# Fitting a minibinder to a MarR family regulator

How can a small protein grip a surface where greasy side chains lie among charges and exposed backbone? It has to cover the nonpolar patches without stranding polar groups away from water. That was the problem posed to a 67-residue minibinder by this target, a MarR family winged helix-turn-helix transcriptional regulator from Actinomycetes. All structures and binding outcomes here were computed, not measured.

Target: MRQALLTVVVALPAALDRQLQQTSSVSNFAYGVLTRLSMADEHTMRLSDLARDCDSTQPRLSKVMDRFEARDRVGRRPGPDDGRYTLATLADTGRQKLAEATPEHVAQVKRLVFDPLTAAQRRHLGTSLTRIAATVRQEFER

Starting binder: SEFEKELKKAFKNFKEVHPKYPKMVEFVEKNMEEFLKSGEAEKYPGSPKELLIELMYEAGENGYFNR

Predicted starting complex, target first:
Amino acid sequence: MRQALLTVVVALPAALDRQLQQTSSVSNFAYGVLTRLSMADEHTMRLSDLARDCDSTQPRLSKVMDRFEARDRVGRRPGPDDGRYTLATLADTGRQKLAEATPEHVAQVKRLVFDPLTAAQRRHLGTSLTRIAATVRQEFER
Amino acid sequence: SEFEKELKKAFKNFKEVHPKYPKMVEFVEKNMEEFLKSGEAEKYPGSPKELLIELMYEAGENGYFNR
Repeated sequence: MRQALLTVVVALPAALDRQLQQTSSVSNFAYGVLTRLSMADEHTMRLSDLARDCDSTQPRLSKVMDRFEARDRVGRRPGPDDGRYTLATLADTGRQKLAEATPEHVAQVKRLVFDPLTAAQRRHLGTSLTRIAATVRQEFER
Repeated sequence: SEFEKELKKAFKNFKEVHPKYPKMVEFVEKNMEEFLKSGEAEKYPGSPKELLIELMYEAGENGYFNR
């Protein structure tokens, strides 16, 4: 199990990144940023909260945000009352980019992860990985 | 519950981004509602956004990204 997990942790993100770059000119990490923003109220999040949701450092996220902002896919602004934090908002072109990229990305996840598994294994995989991810995140929040 | 409140908000925002995939959105909504009714939310270890992403992938598995 441990060796298979390490292979998946290294190889799967690389394969998804290659697919997204080829079909949509975005990295796997950048796709995840758009996805998290799309689910936020008014498609807006604090940059610090977005970094946490994406399991990222703020400098790494900021570099992705620079690229998105240059293409008008997101906007950034200071917080309304304080200015000591940054708000990121998904723009219309970013929403279109996310929607455009999603079907082939989901098809790739299906091909690499779900097709080799039974229906029962697919149902339990999501729950198991979510539990592991939550546990790992707690280690970095203490 | 706070989880249910946040999940429904996340779904509303998610739905706005995918107007071209109504079958996917219907699948996600139905399964989200069944998840909440089952009481499984009390034992779900992830965030509402993570559940929504999981349901989106399941919809794709069933071919619901067709219009």

Each step applied one or more swaps to the running best, initially this starting binder.

## 1. V17N

Val17, in the binder's first helix, rested against target Ser38, Arg95 and Leu98. The likely effect of V17N was weaker binding. The complex could not be modelled reliably, but an amide probably suits the greasy Leu98 poorly.

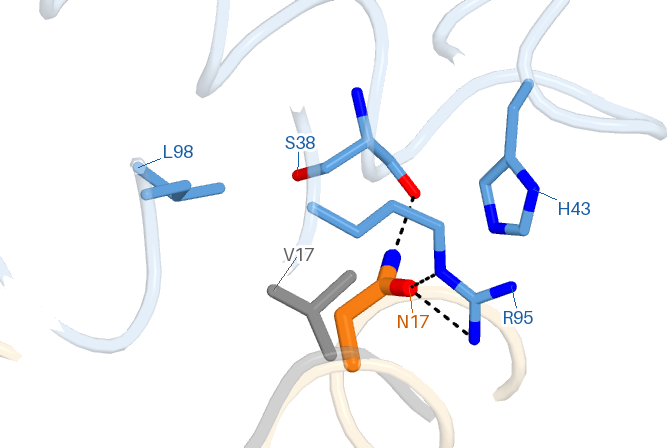
V17N near target Ser38, Arg95 and Leu98, with the old side chain gray, the new one orange and target residues blue. These views use one predicted model apiece and draw its polar contacts as dashes; a bond that most other predictions lack is treated as absent in the text.

## 2. Y21F

The binder's loop residue Tyr21 leaned on target Pro103. Applied to the running best, Y21F was predicted to be binding-neutral. Phenylalanine kept that contact, suggesting the hydroxyl added little.

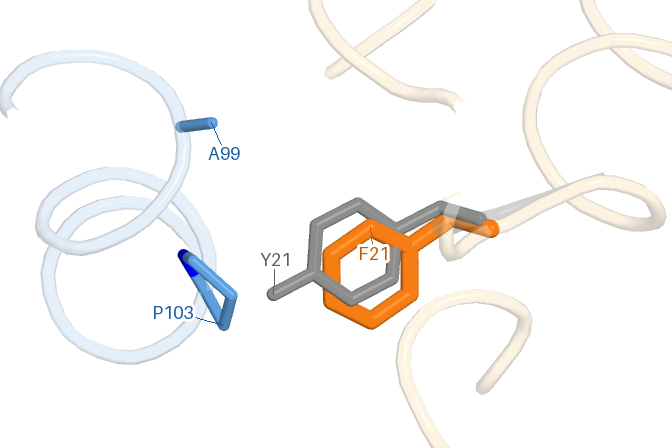
Y21F with target Ala99 and Pro103.

## 3. L52F

Leu52, in the binder's third helix, touched target Met39. With L52F, the modelled binder appeared to bind less tightly. No dependable arrangement emerged; the ring may be too bulky among the binder side chains surrounding Met39.

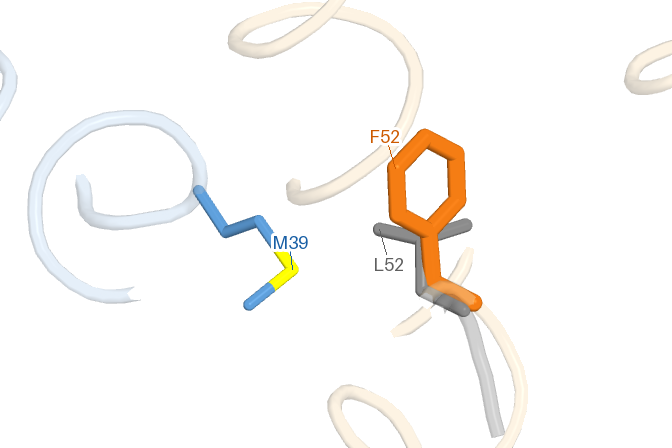
L52F beside target Met39.

## 4. K9Y/K49D/E54V

Binder Lys9 grazed target Met39, Lys49 touched it while forming a salt bridge with target Asp53, and Glu54 had no lasting partner. Binding-wise, the K9Y/K49D/E54V variant was predicted to be impaired. Its placement was uncertain, and no single swap could be blamed.

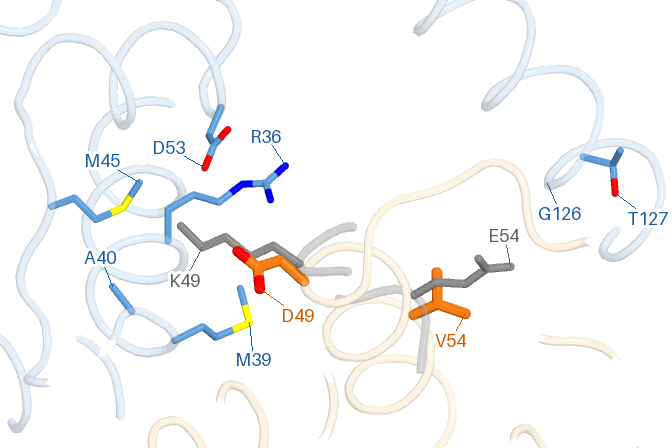
K49D/E54V with target residues including Arg36, Met39 and Asp53.

## 5. N13D

Asn13, in the binder's first helix, nestled against target Met39 and Ala40 and hydrogen-bonded to their backbone. The N13D substitution sharply reduced predicted affinity. The model gave no trustworthy geometry, but aspartate lacks the amide's hydrogen-bond donor and would bring negative charge near target Asp41 and Glu42.

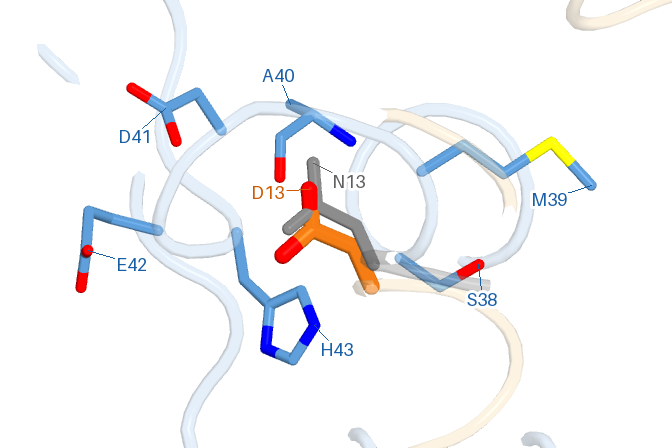
N13D beside target Met39, Ala40, Asp41 and Glu42.

## 6. A10K/F14I/V17I

In the same binder helix, Ala10 brushed target Met39, Phe14 lay against it, and Val17 met target Ser38, Arg95 and Leu98. The computed effect of A10K/F14I/V17I was unfavorable for binding. Its contacts could not be read with confidence. Reshaping this face may have spoiled the fit, though the swaps were not separated.

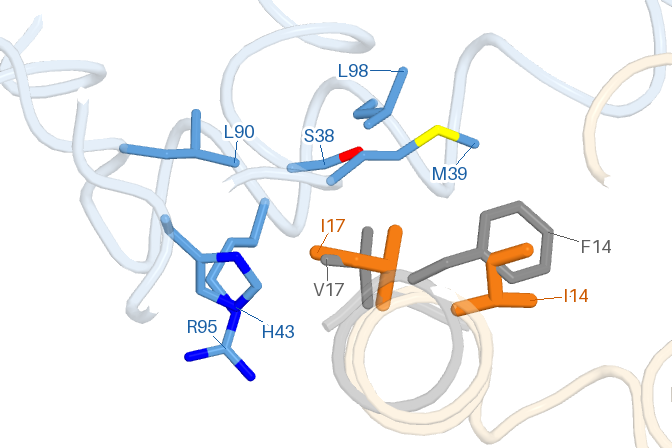
F14I/V17I with target Ser38, Met39, Arg95 and Leu98.

## 7. N13Q/P45H/E54D

Binder Asn13 bonded to the backbone of target Met39 and Ala40, loop residue Pro45 touched target Thr130 and Arg131, and Glu54 had no regular contact. N13Q/P45H/E54D likely left binding neither stronger nor weaker.

Gln13 lay along target Met39, Ala40, Asp41 and His43 and bonded to the Glu42 backbone, perhaps replacing the old hydrogen bonds. His45 kept proline's partners, Asp54 stayed unengaged, and Val17 lost target Ser38. The running best remained the starting binder.

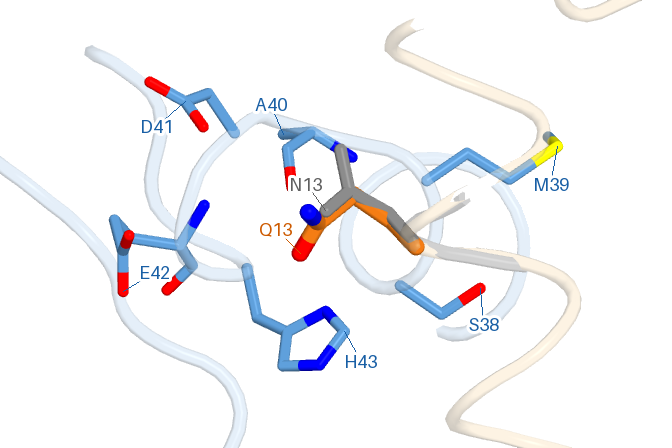
N13Q along the target segment from Ser38 to His43.

## 8. E50N

Glu50, in the binder's third helix, formed a salt bridge with target Arg137. Applied to the running best, E50N was binding-neutral in the model. Asn50 only skimmed target Arg36, and binder Pro45 lost target Arg131. The bridge seemed dispensable, possibly because water competes well for such charges.

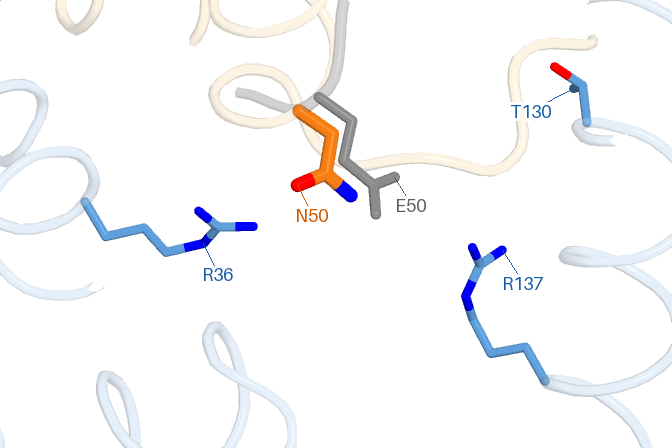
E50N with target Arg36, Thr130 and Arg137.

## 9. N13K/I53V/E61Y

Binder Asn13 held the backbone of target Met39 and Ala40, and Ile53 sat against target Thr35, Arg36 and Met39. Glu61 touched target Phe114 and paired with Arg122. With N13K/I53V/E61Y, the binder was predicted to bind far less tightly. No convincing complex formed. Lost hydrogen bonds or thinner packing could have contributed, but the cause was not isolated.

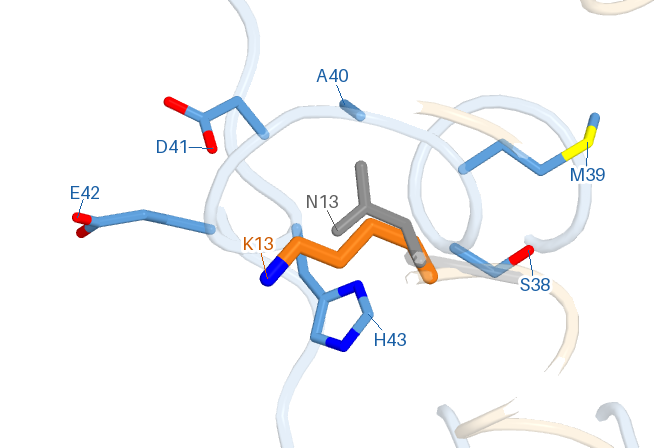
N13K near target Met39, Ala40 and Asp41.

## 10. Y21Q

Binder Tyr21 still leaned on target Pro103. Binding-wise, the Y21Q variant was greatly improved in the prediction, and became the running best.

Gln21 hardly reached Pro103, while binder Met56 gained contact with target Val106. Since phenylalanine had made little difference, removing the ring may have let the third helix settle better. The contacts alone did not explain so large a gain.

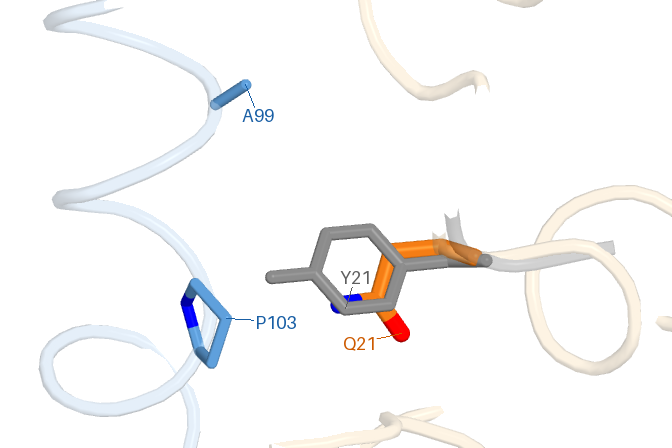
Y21Q with target Ala99 and Pro103.

## 11. E61A

Glu61, in the binder's third helix, touched target Phe114 and formed a salt bridge with target Arg122. The E61A substitution enhanced predicted affinity and was carried forward.

Ala61 kept Phe114, which binder Glu58 now touched too, while the bridge and binder Asn13's packing against target Ala40 disappeared. A small nonpolar side chain may suit this aromatic patch better than a carboxylate does.

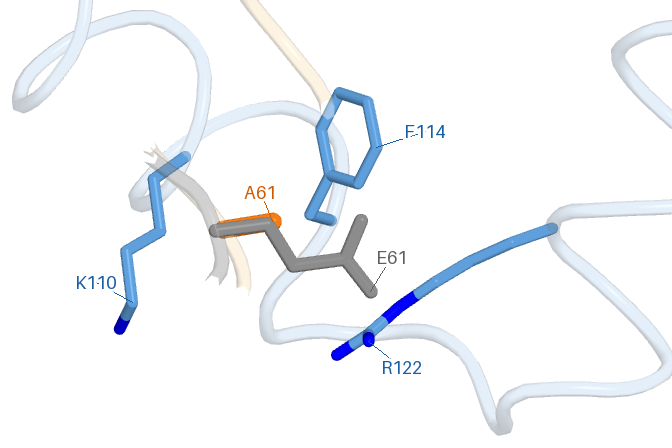
E61A with target Lys110, Phe114 and Arg122.

## 12. V17M

In the running best, binder Val17 touched target Leu98. The modelled effect of V17M was unfavorable for binding. Met17 reached target Ser38, His43 and Arg95 but left Leu98. Together with the asparagine result, this suggested a preference for a compact hydrophobic group.

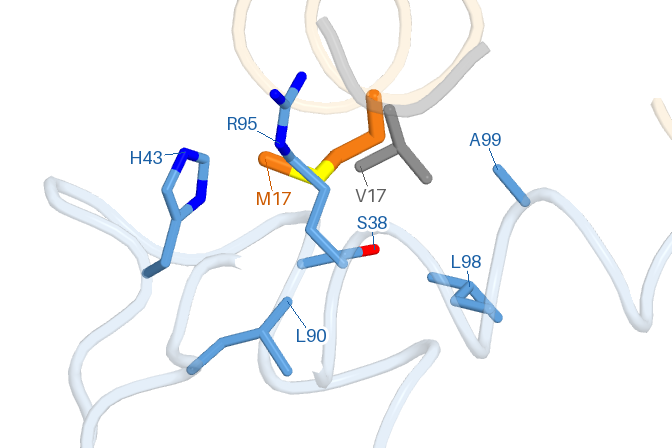
V17M among target Ser38, His43, Arg95 and Leu98.

## 13. N66R

Asn66, in the binder's tail, just brushed target Pro103. The likely effect of N66R was binding neither stronger nor weaker, so it was not kept. Arginine made the same glancing contact and probably stayed mostly in water.

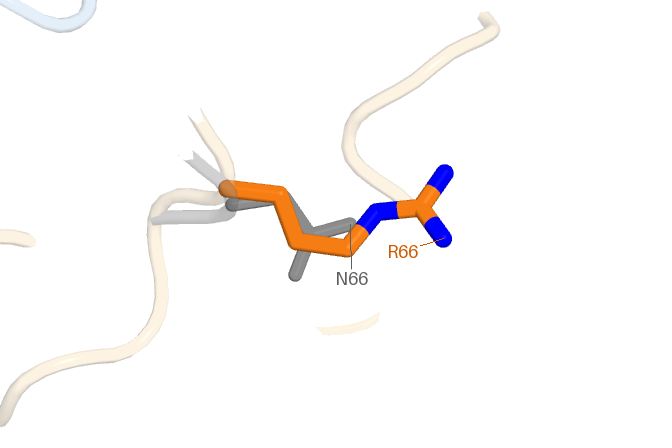
N66R, with no target residue close enough to be drawn.

## 14. G60P

Gly60, in the binder's third helix, lightly touched target Val106 and Lys110. Applied to the running best, G60P was predicted to disfavor binding.

Pro60 pressed against both, and binder Asn13, Val17 and Met24 gained contacts, but binder Met56 and Phe65 lost target Thr102. Proline cannot donate a helical backbone hydrogen bond, so distortion may have outweighed the added packing.

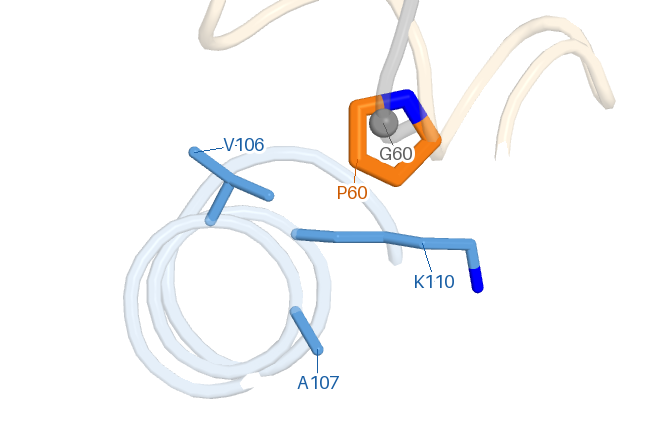
G60P with target Val106, Ala107 and Lys110.

## 15. N13K/Y57E/F65L

Binder Asn13 bonded to the backbone of target Met39 and Ala40. Tyr57 hydrogen-bonded to target His105 and lay against His105, Val106, Val109 and Phe114, while Phe65 covered target Thr102, Pro103 and Val106. With N13K/Y57E/F65L, the modelled binder appeared to bind much less tightly.

Lys13 stayed against Met39 and His43 without the backbone bonds, Glu57 lost His105 and Val106, and Leu65 lost Thr102. Any of these losses might have mattered. New contacts, including a salt bridge from binder Arg67 to target Glu104, evidently did not compensate.

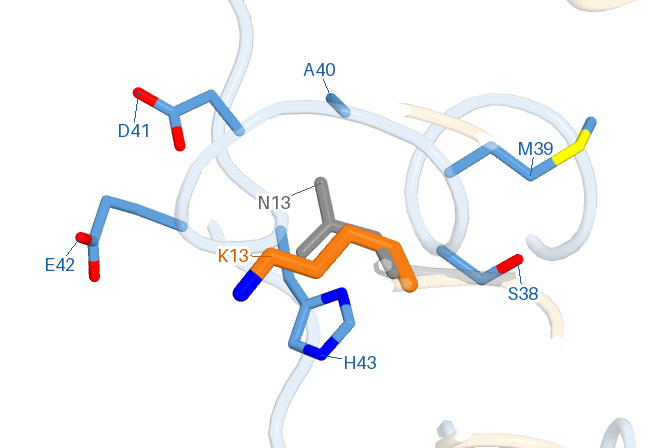
N13K beside target Met39, Ala40 and His43.

## 16. N13H

Besides its backbone bonds, binder Asn13 touched target Met39 and His43. Binding-wise, the N13H variant was computed to be essentially unchanged, and was not kept. His13 retained those neighbors, added target Ala40 and Asp41, and bonded to the backbone of Ala40 and Glu42. Like glutamine, it seemed an adequate hydrogen-bonding substitute.

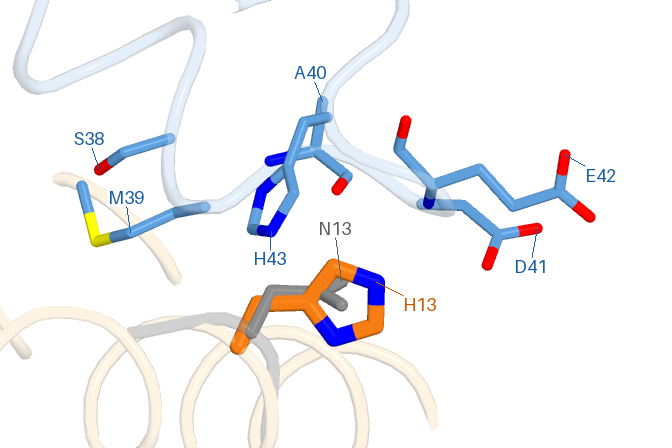
N13H with target Met39, Ala40, Glu42 and His43.

## 17. K49E

Binder Lys49 lay against target Met39 and paired with target Asp53. The K49E substitution was neutral with respect to predicted affinity, leaving the running best as it was.

Glu49 kept Met39 and paired with target Arg36 instead, while binder Glu54 gained a hydrogen bond to target Thr130. With both charges available nearby, a long side chain could apparently find a partner either way.

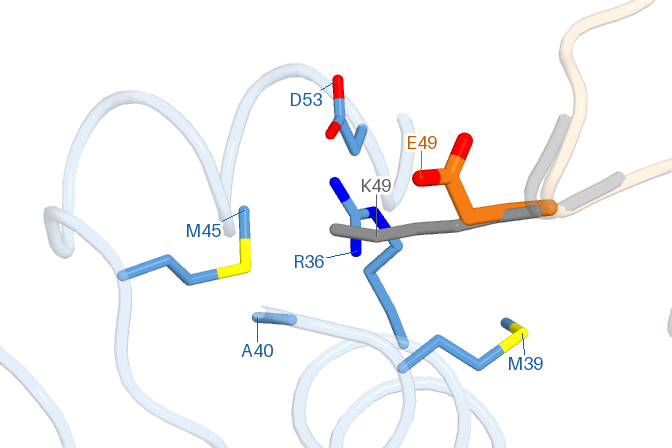
K49E with target Arg36, Met39 and Asp53.

## 18. H18F/V25L/E50D

The binder's loop residue His18 touched target Thr102, Val25 in the second helix had no consistent target contact, and Glu50 paired with target Arg137. The predicted effect of H18F/V25L/E50D was favorable for binding, and all three swaps were kept.

Phe18 covered target Ala99 and Thr102, Asp50 bridged to target Arg36 and Arg137, and Leu25 stayed off the interface. Among other shifts, binder Phe14 gained a backbone hydrogen bond with target Ser38, and Met56 lost target Val106. Broader nonpolar contact and better charge pairing were plausible contributors, but no swap could be credited alone.

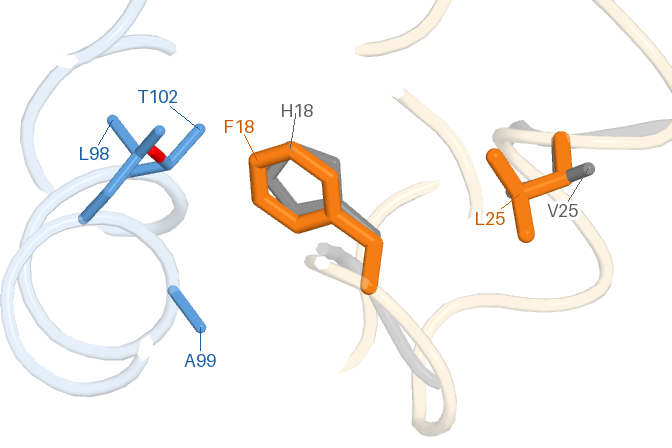
H18F/V25L with target Leu98, Ala99 and Thr102.

## What this target wants

The best design overall carried H18F/Y21Q/V25L/E50D/E61A. It was predicted to bind far better than the start, with a confidently modelled interface.

Final binder: SEFEKELKKAFKNFKEVFPKQPKMLEFVEKNMEEFLKSGEAEKYPGSPKDLLIELMYEAGANGYFNR

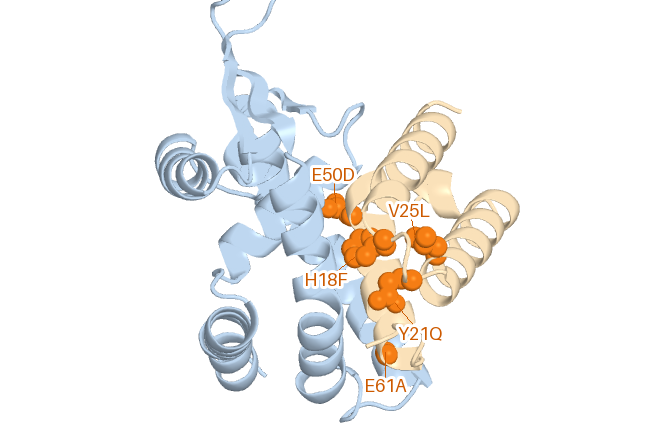
The final complex, with the target pale blue, the binder pale orange and side chains that differ from the start as orange spheres.

The predictions favored surrounding target Met39 with binder Phe14, Leu52 and Ile53, and placing compact Val17 against target Leu98. Binder Phe18, Met56, Tyr57 and Phe65 covered the target helices from Ala99 to Phe114, though none of these was tested alone. Binder position 13 suited an uncharged hydrogen-bond donor, such as asparagine, glutamine or histidine, facing the target's loop backbone.

Less bulk was favored at two binder positions: glutamine over an aromatic ring at 21, and alanine over glutamate at 61. Salt bridges looked negotiable, since binder position 49 accepted lysine or glutamate, and 50 tolerated losing its charge, although the final design had aspartate there.

The predictions argued against aspartate and possibly lysine at binder position 13, polar or long side chains at 17, phenylalanine at 52 and proline at 60.